Tuning an antibody against a DUF2849 protein

The target is a DUF2849 domain-containing protein from Alphaproteobacteria: MALKIITANKVKNGAVVYLSAEKWSERINDSAVSSSEKEEKKLEEKAKKSVETQVVIDPYLIEVIQKNGNIVPTRYRELIRAKGPTTDPKLKKNN

The starting antibody Fv, numbered sequentially along each chain, is: VH: EVQLVESGGGLVQPGGSLRLSCATSGYFSSRDIMHWMRQAPGKGLEWVAGIFPDNGRTSYADSVKGRFTISVDKSKNTLYLQMNSLRAEDTAVYYCARERLGFLTGGGPLFGVWGQGTLVTVSS VL: DIQMTQSPSSLSASVGDRVTITCRASQDISRYLNWYQQKPGKAPKLLIYYASRLQSGVPSRFSGSGSGTDYTLTISSLQPEDFATYYCQQDRYDTLTFGAGTKVEIK

Predicted starting complex, target first:
Amino acid sequence: MALKIITANKVKNGAVVYLSAEKWSERINDSAVSSSEKEEKKLEEKAKKSVETQVVIDPYLIEVIQKNGNIVPTRYRELIRAKGPTTDPKLKKNN
Amino acid sequence: EVQLVESGGGLVQPGGSLRLSCATSGYFSSRDIMHWMRQAPGKGLEWVAGIFPDNGRTSYADSVKGRFTISVDKSKNTLYLQMNSLRAEDTAVYYCARERLGFLTGGGPLFGVWGQGTLVTVSS
Amino acid sequence: DIQMTQSPSSLSASVGDRVTITCRASQDISRYLNWYQQKPGKAPKLLIYYASRLQSGVPSRFSGSGSGTDYTLTISSLQPEDFATYYCQQDRYDTLTFGAGTKVEIK
Repeated sequence: MALKIITANKVKNGAVVYLSAEKWSERINDSAVSSSEKEEKKLEEKAKKSVETQVVIDPYLIEVIQKNGNIVPTRYRELIRAKGPTTDPKLKKNN
Repeated sequence: EVQLVESGGGLVQPGGSLRLSCATSGYFSSRDIMHWMRQAPGKGLEWVAGIFPDNGRTSYADSVKGRFTISVDKSKNTLYLQMNSLRAEDTAVYYCARERLGFLTGGGPLFGVWGQGTLVTVSS
Repeated sequence: DIQMTQSPSSLSASVGDRVTITCRASQDISRYLNWYQQKPGKAPKLLIYYASRLQSGVPSRFSGSGSGTDYTLTISSLQPEDFATYYCQQDRYDTLTFGAGTKVEIK
């Protein structure tokens, strides 16, 4: 089962944020990680409540791996969204 | 719902230049990546270039590197493609397309917004 | 560049037929694979994203499957409006790649 986390944007300032166990963090490494469909649904439910209370907008799941204690998106676009220019050459194609 | 409208296509001689524009009806968000795609007459789809409007990072197909430049003007909600040193094989309908990040909330399409295209013909 | 090998390049089928189109990537694309339908003179229409997720408004007769490098689009019972060209496309990396397309024609 692929590992997944939830990202969104803060209503107040538009910042890119990630759902942690209790709050939304700008640091991807604080994310609550789902490893099952049941855990995914729990995270989605928390995110939905945060939309209803106007904390965030546009929450969505992304696929990640855990690498040397870090949470790393498996898709280039999500890596760039998390921390700007990527240093992971496996996600960049042709240089 | 956002709409994309391309303009700037036309007939040009080999070695010439054109600038394509793609007007958007909405603002660029941090979830957006903007792309140019093209399709030569009777041929398949080809990705040309992409840009993250937030930070200006770009990527290009090998076939256009060094000749084409993708850019955005966020204040005008407009995507551009500057095409230099045009060749006959650049003849195509050029589409702009919006990639929007997200798989869940809203159910929105990743590449669900495309313009209708603008024709570029490179011919002597 | 990532190469996307799509097959067949064309096929003929009758209404009601089951149609299968395949797409192979030259390296792992981790299910970051989209399917498009295109009719003459029109922009492409997204059908499936993330290998198997159906775009809103797309009929349930379309389905996608696969992982790693091998992916499949299936039309369970072909309808008259499904005669078109179909493209796969990877979006895992900073460059994007389309397959060459599969033209589905009426028999």

All structures and binding effects here come from computation, not from measurement.

Step 1 combines heavy G102N with light D91T, and predicted affinity decreases sharply. In the starting design, heavy Gly102 only grazes target Tyr60, while light Asp91 holds target Arg75 through a salt bridge and a backbone hydrogen bond. The variant has no reliable pose. Losing the negative charge is a plausible cause, though replacing glycine may also strain the heavy loop.

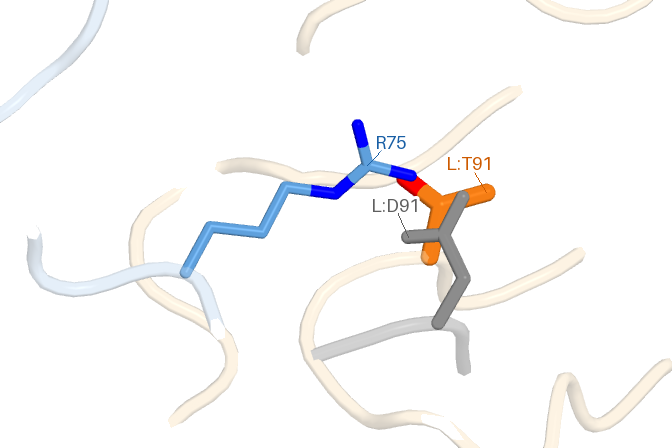
Light D91T beside target Arg75, with the old side chain gray, the new one orange and target residues blue. Only one of the repeated predictions is pictured each time, with dashes for its possible hydrogen bonds; the text goes by what most predictions agree on, which may be fewer bonds.

With heavy F52L and light D94F in step 2, predicted affinity decreases. Heavy Phe52 lies against target Arg77 and Ile80, whereas the smaller leucine hardly reaches Ile80. Light Phe94 keeps the aspartate's contact with target Tyr76 but not those with Lys92 and Lys93. The binder shifts and loses further contacts with target Arg77.

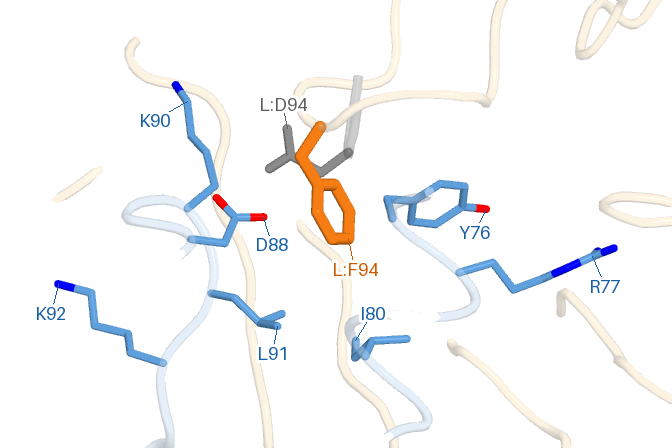
Light D94F near target Tyr76, Ile80 and Lys92.

Step 3 makes heavy L101Y/T105S, which decreases predicted affinity. The tyrosine retains the leucine's packing against target Tyr60 and Arg77 and adds a hydrogen bond to Arg75. Serine gives up a faint contact with target Pro59, which heavy Leu104 now engages. Light Tyr93 loses its backbone hydrogen bond to target Arg77, but the contacts do not clearly explain the result.

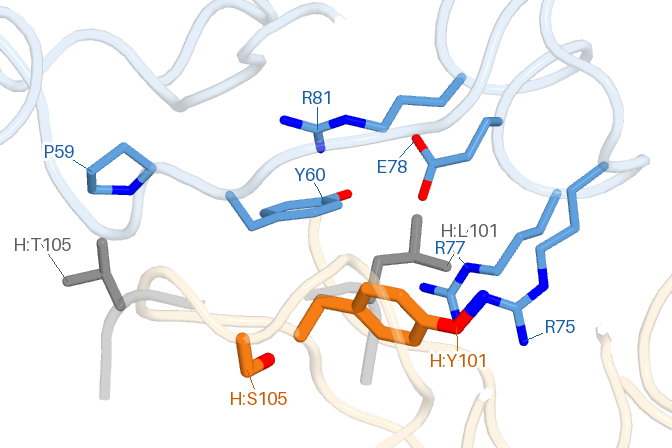
Heavy L101Y/T105S with target Pro59, Tyr60, Arg75 and Arg77.

Step 4 brings together heavy S30G/E99Y and light Y32F. Predicted affinity decreases steeply, and no dependable pose emerges. Heavy Ser30 normally hydrogen-bonds to target Asn9 and Arg81, heavy Glu99 forms salt bridges with target Arg75 and Arg77, and light Tyr32 hydrogen-bonds to target Thr74. Uncoupling two arginines from their acidic partner looks costly, but the three mutations cannot be separated.

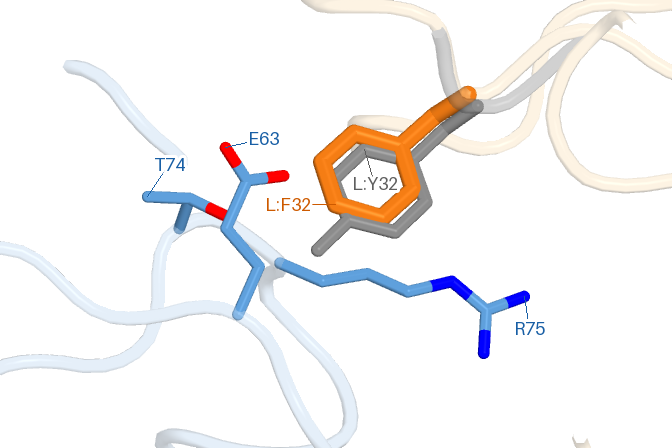
Light Y32F, laid onto the earlier pose, near target Glu63, Thr74 and Arg75.

For heavy F103M/T105G with light R92Q, step 5, predicted affinity decreases. Both heavy positions make little contact before or after. Light Gln92 preserves the backbone pairing with target Tyr76 but loses the arginine's hydrogen bond to the backbone of target Thr74, perhaps because it is shorter. Heavy Phe52 also leaves target Arg77.

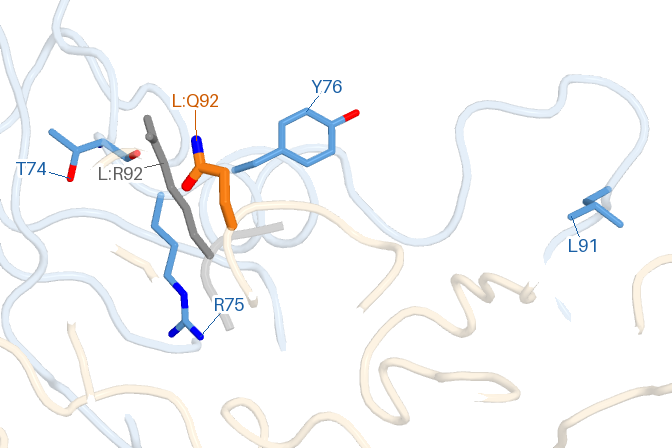
Light R92Q beside target Thr74, Arg75 and Tyr76.

Step 6 tests heavy F52I with light S30L and gives a decrease in predicted affinity. The binder adopts a different pose, with light Leu30 against target Glu63, which serine only brushed. Heavy Ile52 contacts target Tyr76 and Ile80 but not Arg77. As in step 2, an aliphatic replacement may lack the flat face that phenylalanine offers an arginine.

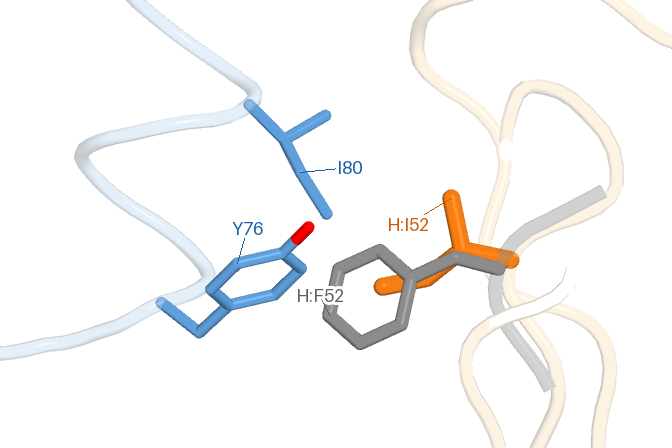
Heavy F52I near target Tyr76 and Ile80, with the old binder laid onto the new pose.

Heavy L101F/L104P is step 7, and predicted affinity decreases. Heavy Phe101 keeps target Tyr60 and Arg77 and also reaches Arg81. Proline, however, gives up the leucine's packing against target Leu61, and heavy Arg31 leaves target Tyr60. Both rings tried at heavy 101 accompany loss of the bond from light Tyr93 to target Arg77, so extra bulk may disturb its surroundings.

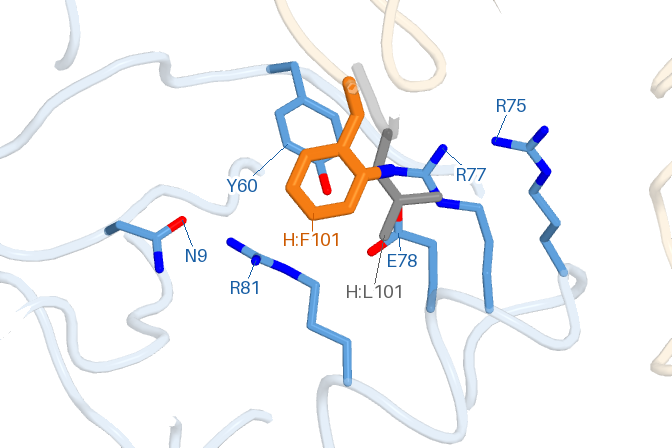
Heavy L101F among target Tyr60, Arg77 and Arg81.

In step 8, heavy R31Y/R57V/L101G decreases predicted affinity greatly, leaving the pose uncertain. The mutations remove the salt bridge from heavy Arg31 to target Asp58, the side chain of heavy Arg57 that bonds to target Tyr76, and the leucine against target Tyr60 and Arg77. Any of these losses could matter.

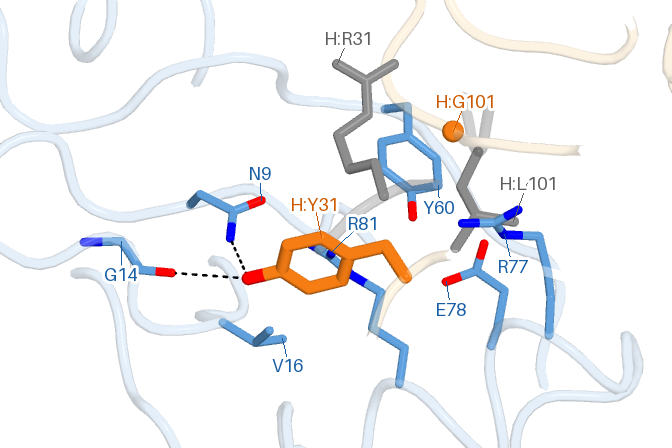
Heavy R31Y/L101G near target Tyr60, Arg77 and Arg81.

Step 9 introduces light Y93F/D94S, and predicted affinity decreases. Light Tyr93 rests on target Lys90 and Leu91 and bonds through its backbone to Arg77, while the phenylalanine merely skims target Tyr76. Light Ser94 keeps only Tyr76. The pose shifts and heavy Glu99 stops packing against target Arg77, again suggesting that this arginine needs to stay well enclosed.

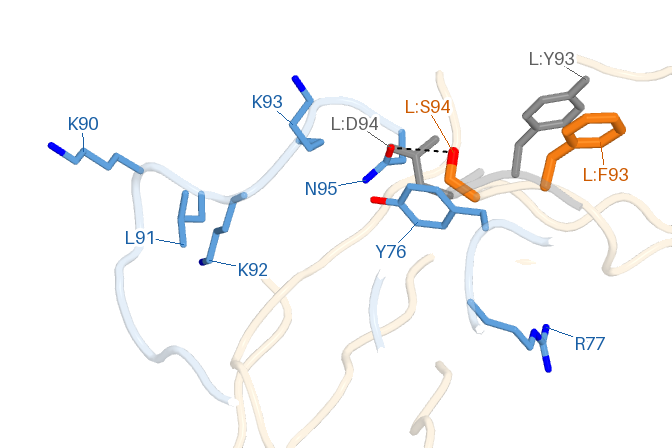
Light Y93F/D94S near target Tyr76, Arg77, Lys90 and Leu91.

Pairing heavy R31N with light Y32W in step 10 produces a large decrease in predicted affinity, with no trustworthy pose. Asparagine cannot replace the arginine's salt bridge to target Asp58. Tryptophan lacks the tyrosine's hydroxyl and may be too large for its place against target Thr74 and Arg75.

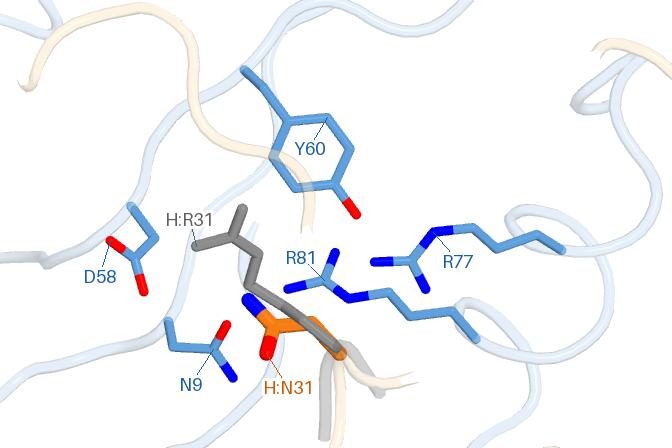
Heavy R31N near target Asp58 and Tyr60.

Step 11 is light Y32R/R92Y. Predicted affinity decreases markedly, and the binder finds no convincing pose. Both original residues hydrogen-bond to target Thr74, and exchanging them evidently does not preserve that arrangement. An arginine at light 32 might also be repelled by target Arg75.

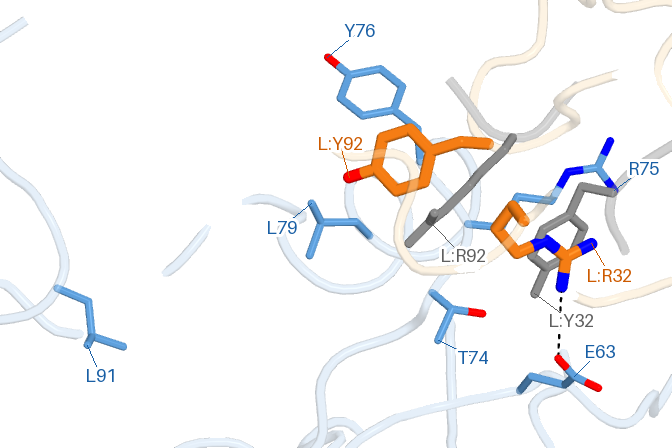
Light Y32R/R92Y around target Thr74, Arg75 and Tyr76.

Step 12 joins heavy F52L to light Y32F, and predicted affinity decreases sharply. The ring against target Arg77 and Ile80 goes, as does the hydroxyl beside target Thr74, and the pose cannot be placed with confidence. Heavy F52L still allowed a pose in step 2, which casts suspicion on light Y32F without isolating it.

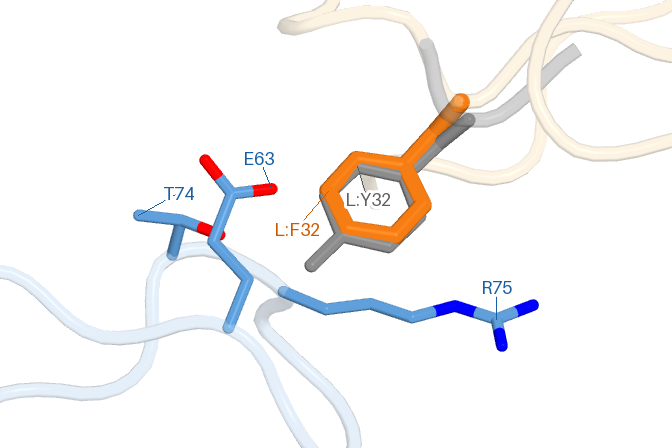
Light Y32F beside target Glu63, Thr74 and Arg75.

With heavy T105Y and light D94L in step 13, predicted affinity increases, making this the running best. Where threonine grazed target Pro59, heavy Tyr105 packs against target Glu44 and bonds to it through its backbone. Light Leu94 trades target Tyr76, Lys92 and Lys93 for Ile80, a hydrophobic match. In the shifted pose, heavy Phe52 gains target Arg81, and heavy Phe103 packs against target Lys4 and pairs backbones with Leu61. The benefit may come from this broader rearrangement.

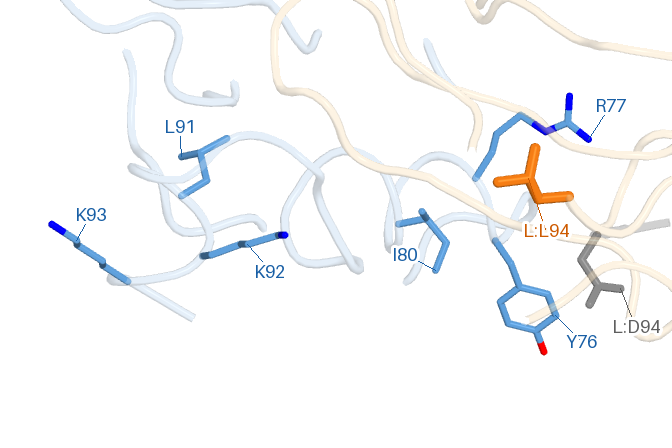
Light D94L near target Tyr76, Ile80 and Lys92.

Step 14 adds heavy D54S/F103D to the new running best, and predicted affinity decreases. Heavy 54 goes from no lasting contact to a glancing one with target Asn9. Heavy Asp103 loses the phenylalanine's hold on target Lys4 and Leu61, and heavy Tyr105 loses its bond to target Glu44. This strand surface seems to favor nonpolar packing over a charge, despite the nearby lysine.

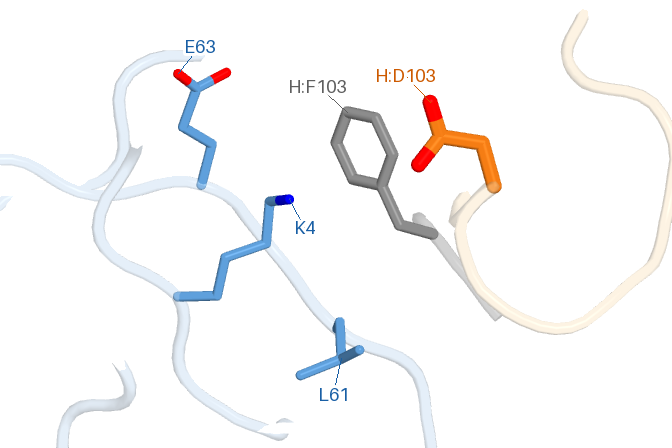
Heavy F103D near target Lys4, Leu61 and Glu63.

Step 15 instead adds heavy I33V/D54S and light T95P. Predicted affinity increases, and all three are carried forward. Valine touches target Arg77 less than isoleucine does, serine again skims target Asn9, and light 95 has no stable contact either way. Heavy Phe103 gains target Glu63, and light Tyr32 and Arg92 pack against target Thr74, but several hydrogen bonds disappear, so the contacts leave the gain unexplained. The return of heavy D54S does suggest that F103D was the liability in step 14.

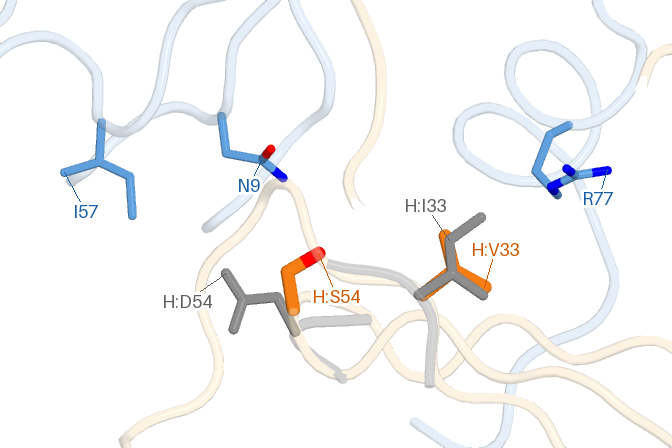
Heavy I33V/D54S with target Asn9, Ile57 and Arg77.

In step 16, heavy S30G/F111I increases predicted affinity and is kept. Glycine retains the backbone hydrogen bond to target Asp58 while shedding the serine's other contacts with Asp58 and Asn9. Heavy 111 loses a faint contact with target Arg77, and heavy Leu104 gains target Glu44. Subtle loop adjustments may be responsible. Heavy S30G also appeared in step 4, a reminder that a mutation cannot be judged from one combination.

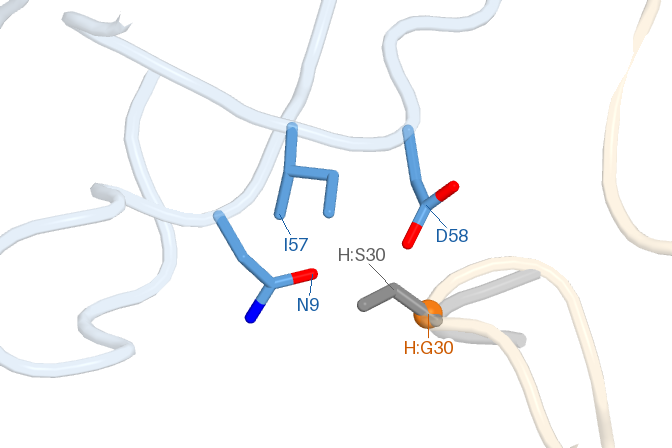
Heavy S30G near target Asn9, Ile57 and Asp58.

The best design overall carries heavy S30G/I33V/D54S/T105Y/F111I and light D94L/T95P. Its predicted affinity is far above that of the start, and its interface is modelled with confidence. Its sequence is: VH: EVQLVESGGGLVQPGGSLRLSCATSGYFSGRDVMHWMRQAPGKGLEWVAGIFPSNGRTSYADSVKGRFTISVDKSKNTLYLQMNSLRAEDTAVYYCARERLGFLYGGGPLIGVWGQGTLVTVSS VL: DIQMTQSPSSLSASVGDRVTITCRASQDISRYLNWYQQKPGKAPKLLIYYASRLQSGVPSRFSGSGSGTDYTLTISSLQPEDFATYYCQQDRYLPLTFGAGTKVEIK

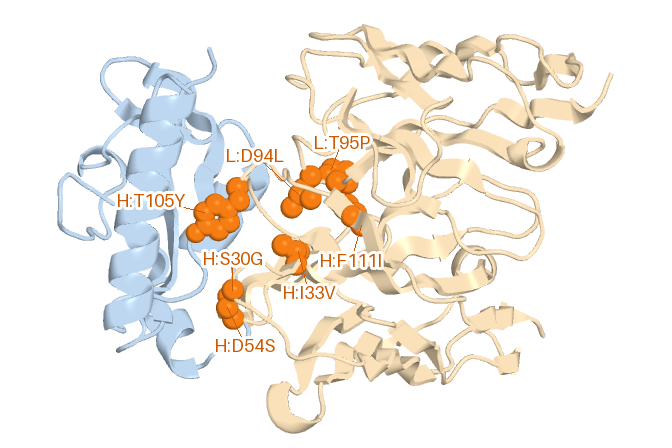
The whole final complex, with the target pale blue, the binder pale orange and side chains that differ from the start as orange spheres.

The predictions favor a binder that surrounds target Arg75 and Arg77 with acidic side chains, here heavy Glu99 and light Asp91, and with packing from heavy Phe52 and light Tyr32. Light Tyr32 and Tyr50 end up hydrogen-bonding to target Glu63, while light Arg92 binds the backbone of target Thr74 and Tyr76. Heavy Arg31 and Leu101 cover target Tyr60, and heavy residues 55 to 58, although unmutated, hydrogen-bond along the target stretch from Arg81 to Thr87, largely through backbone atoms.

At the edges, the favored side chains are an aromatic at heavy 103 against target Lys4 and Leu61, tyrosine at heavy 105 against target Glu44, and leucine at light 94, finally resting on target Tyr76. The predictions argue against removing the two acids, replacing light Tyr32 or heavy Arg31, making heavy 52 aliphatic, enlarging heavy 101 or putting an acid at heavy 103. Since no mutation was tested alone, each of these preferences is an inference from combinations.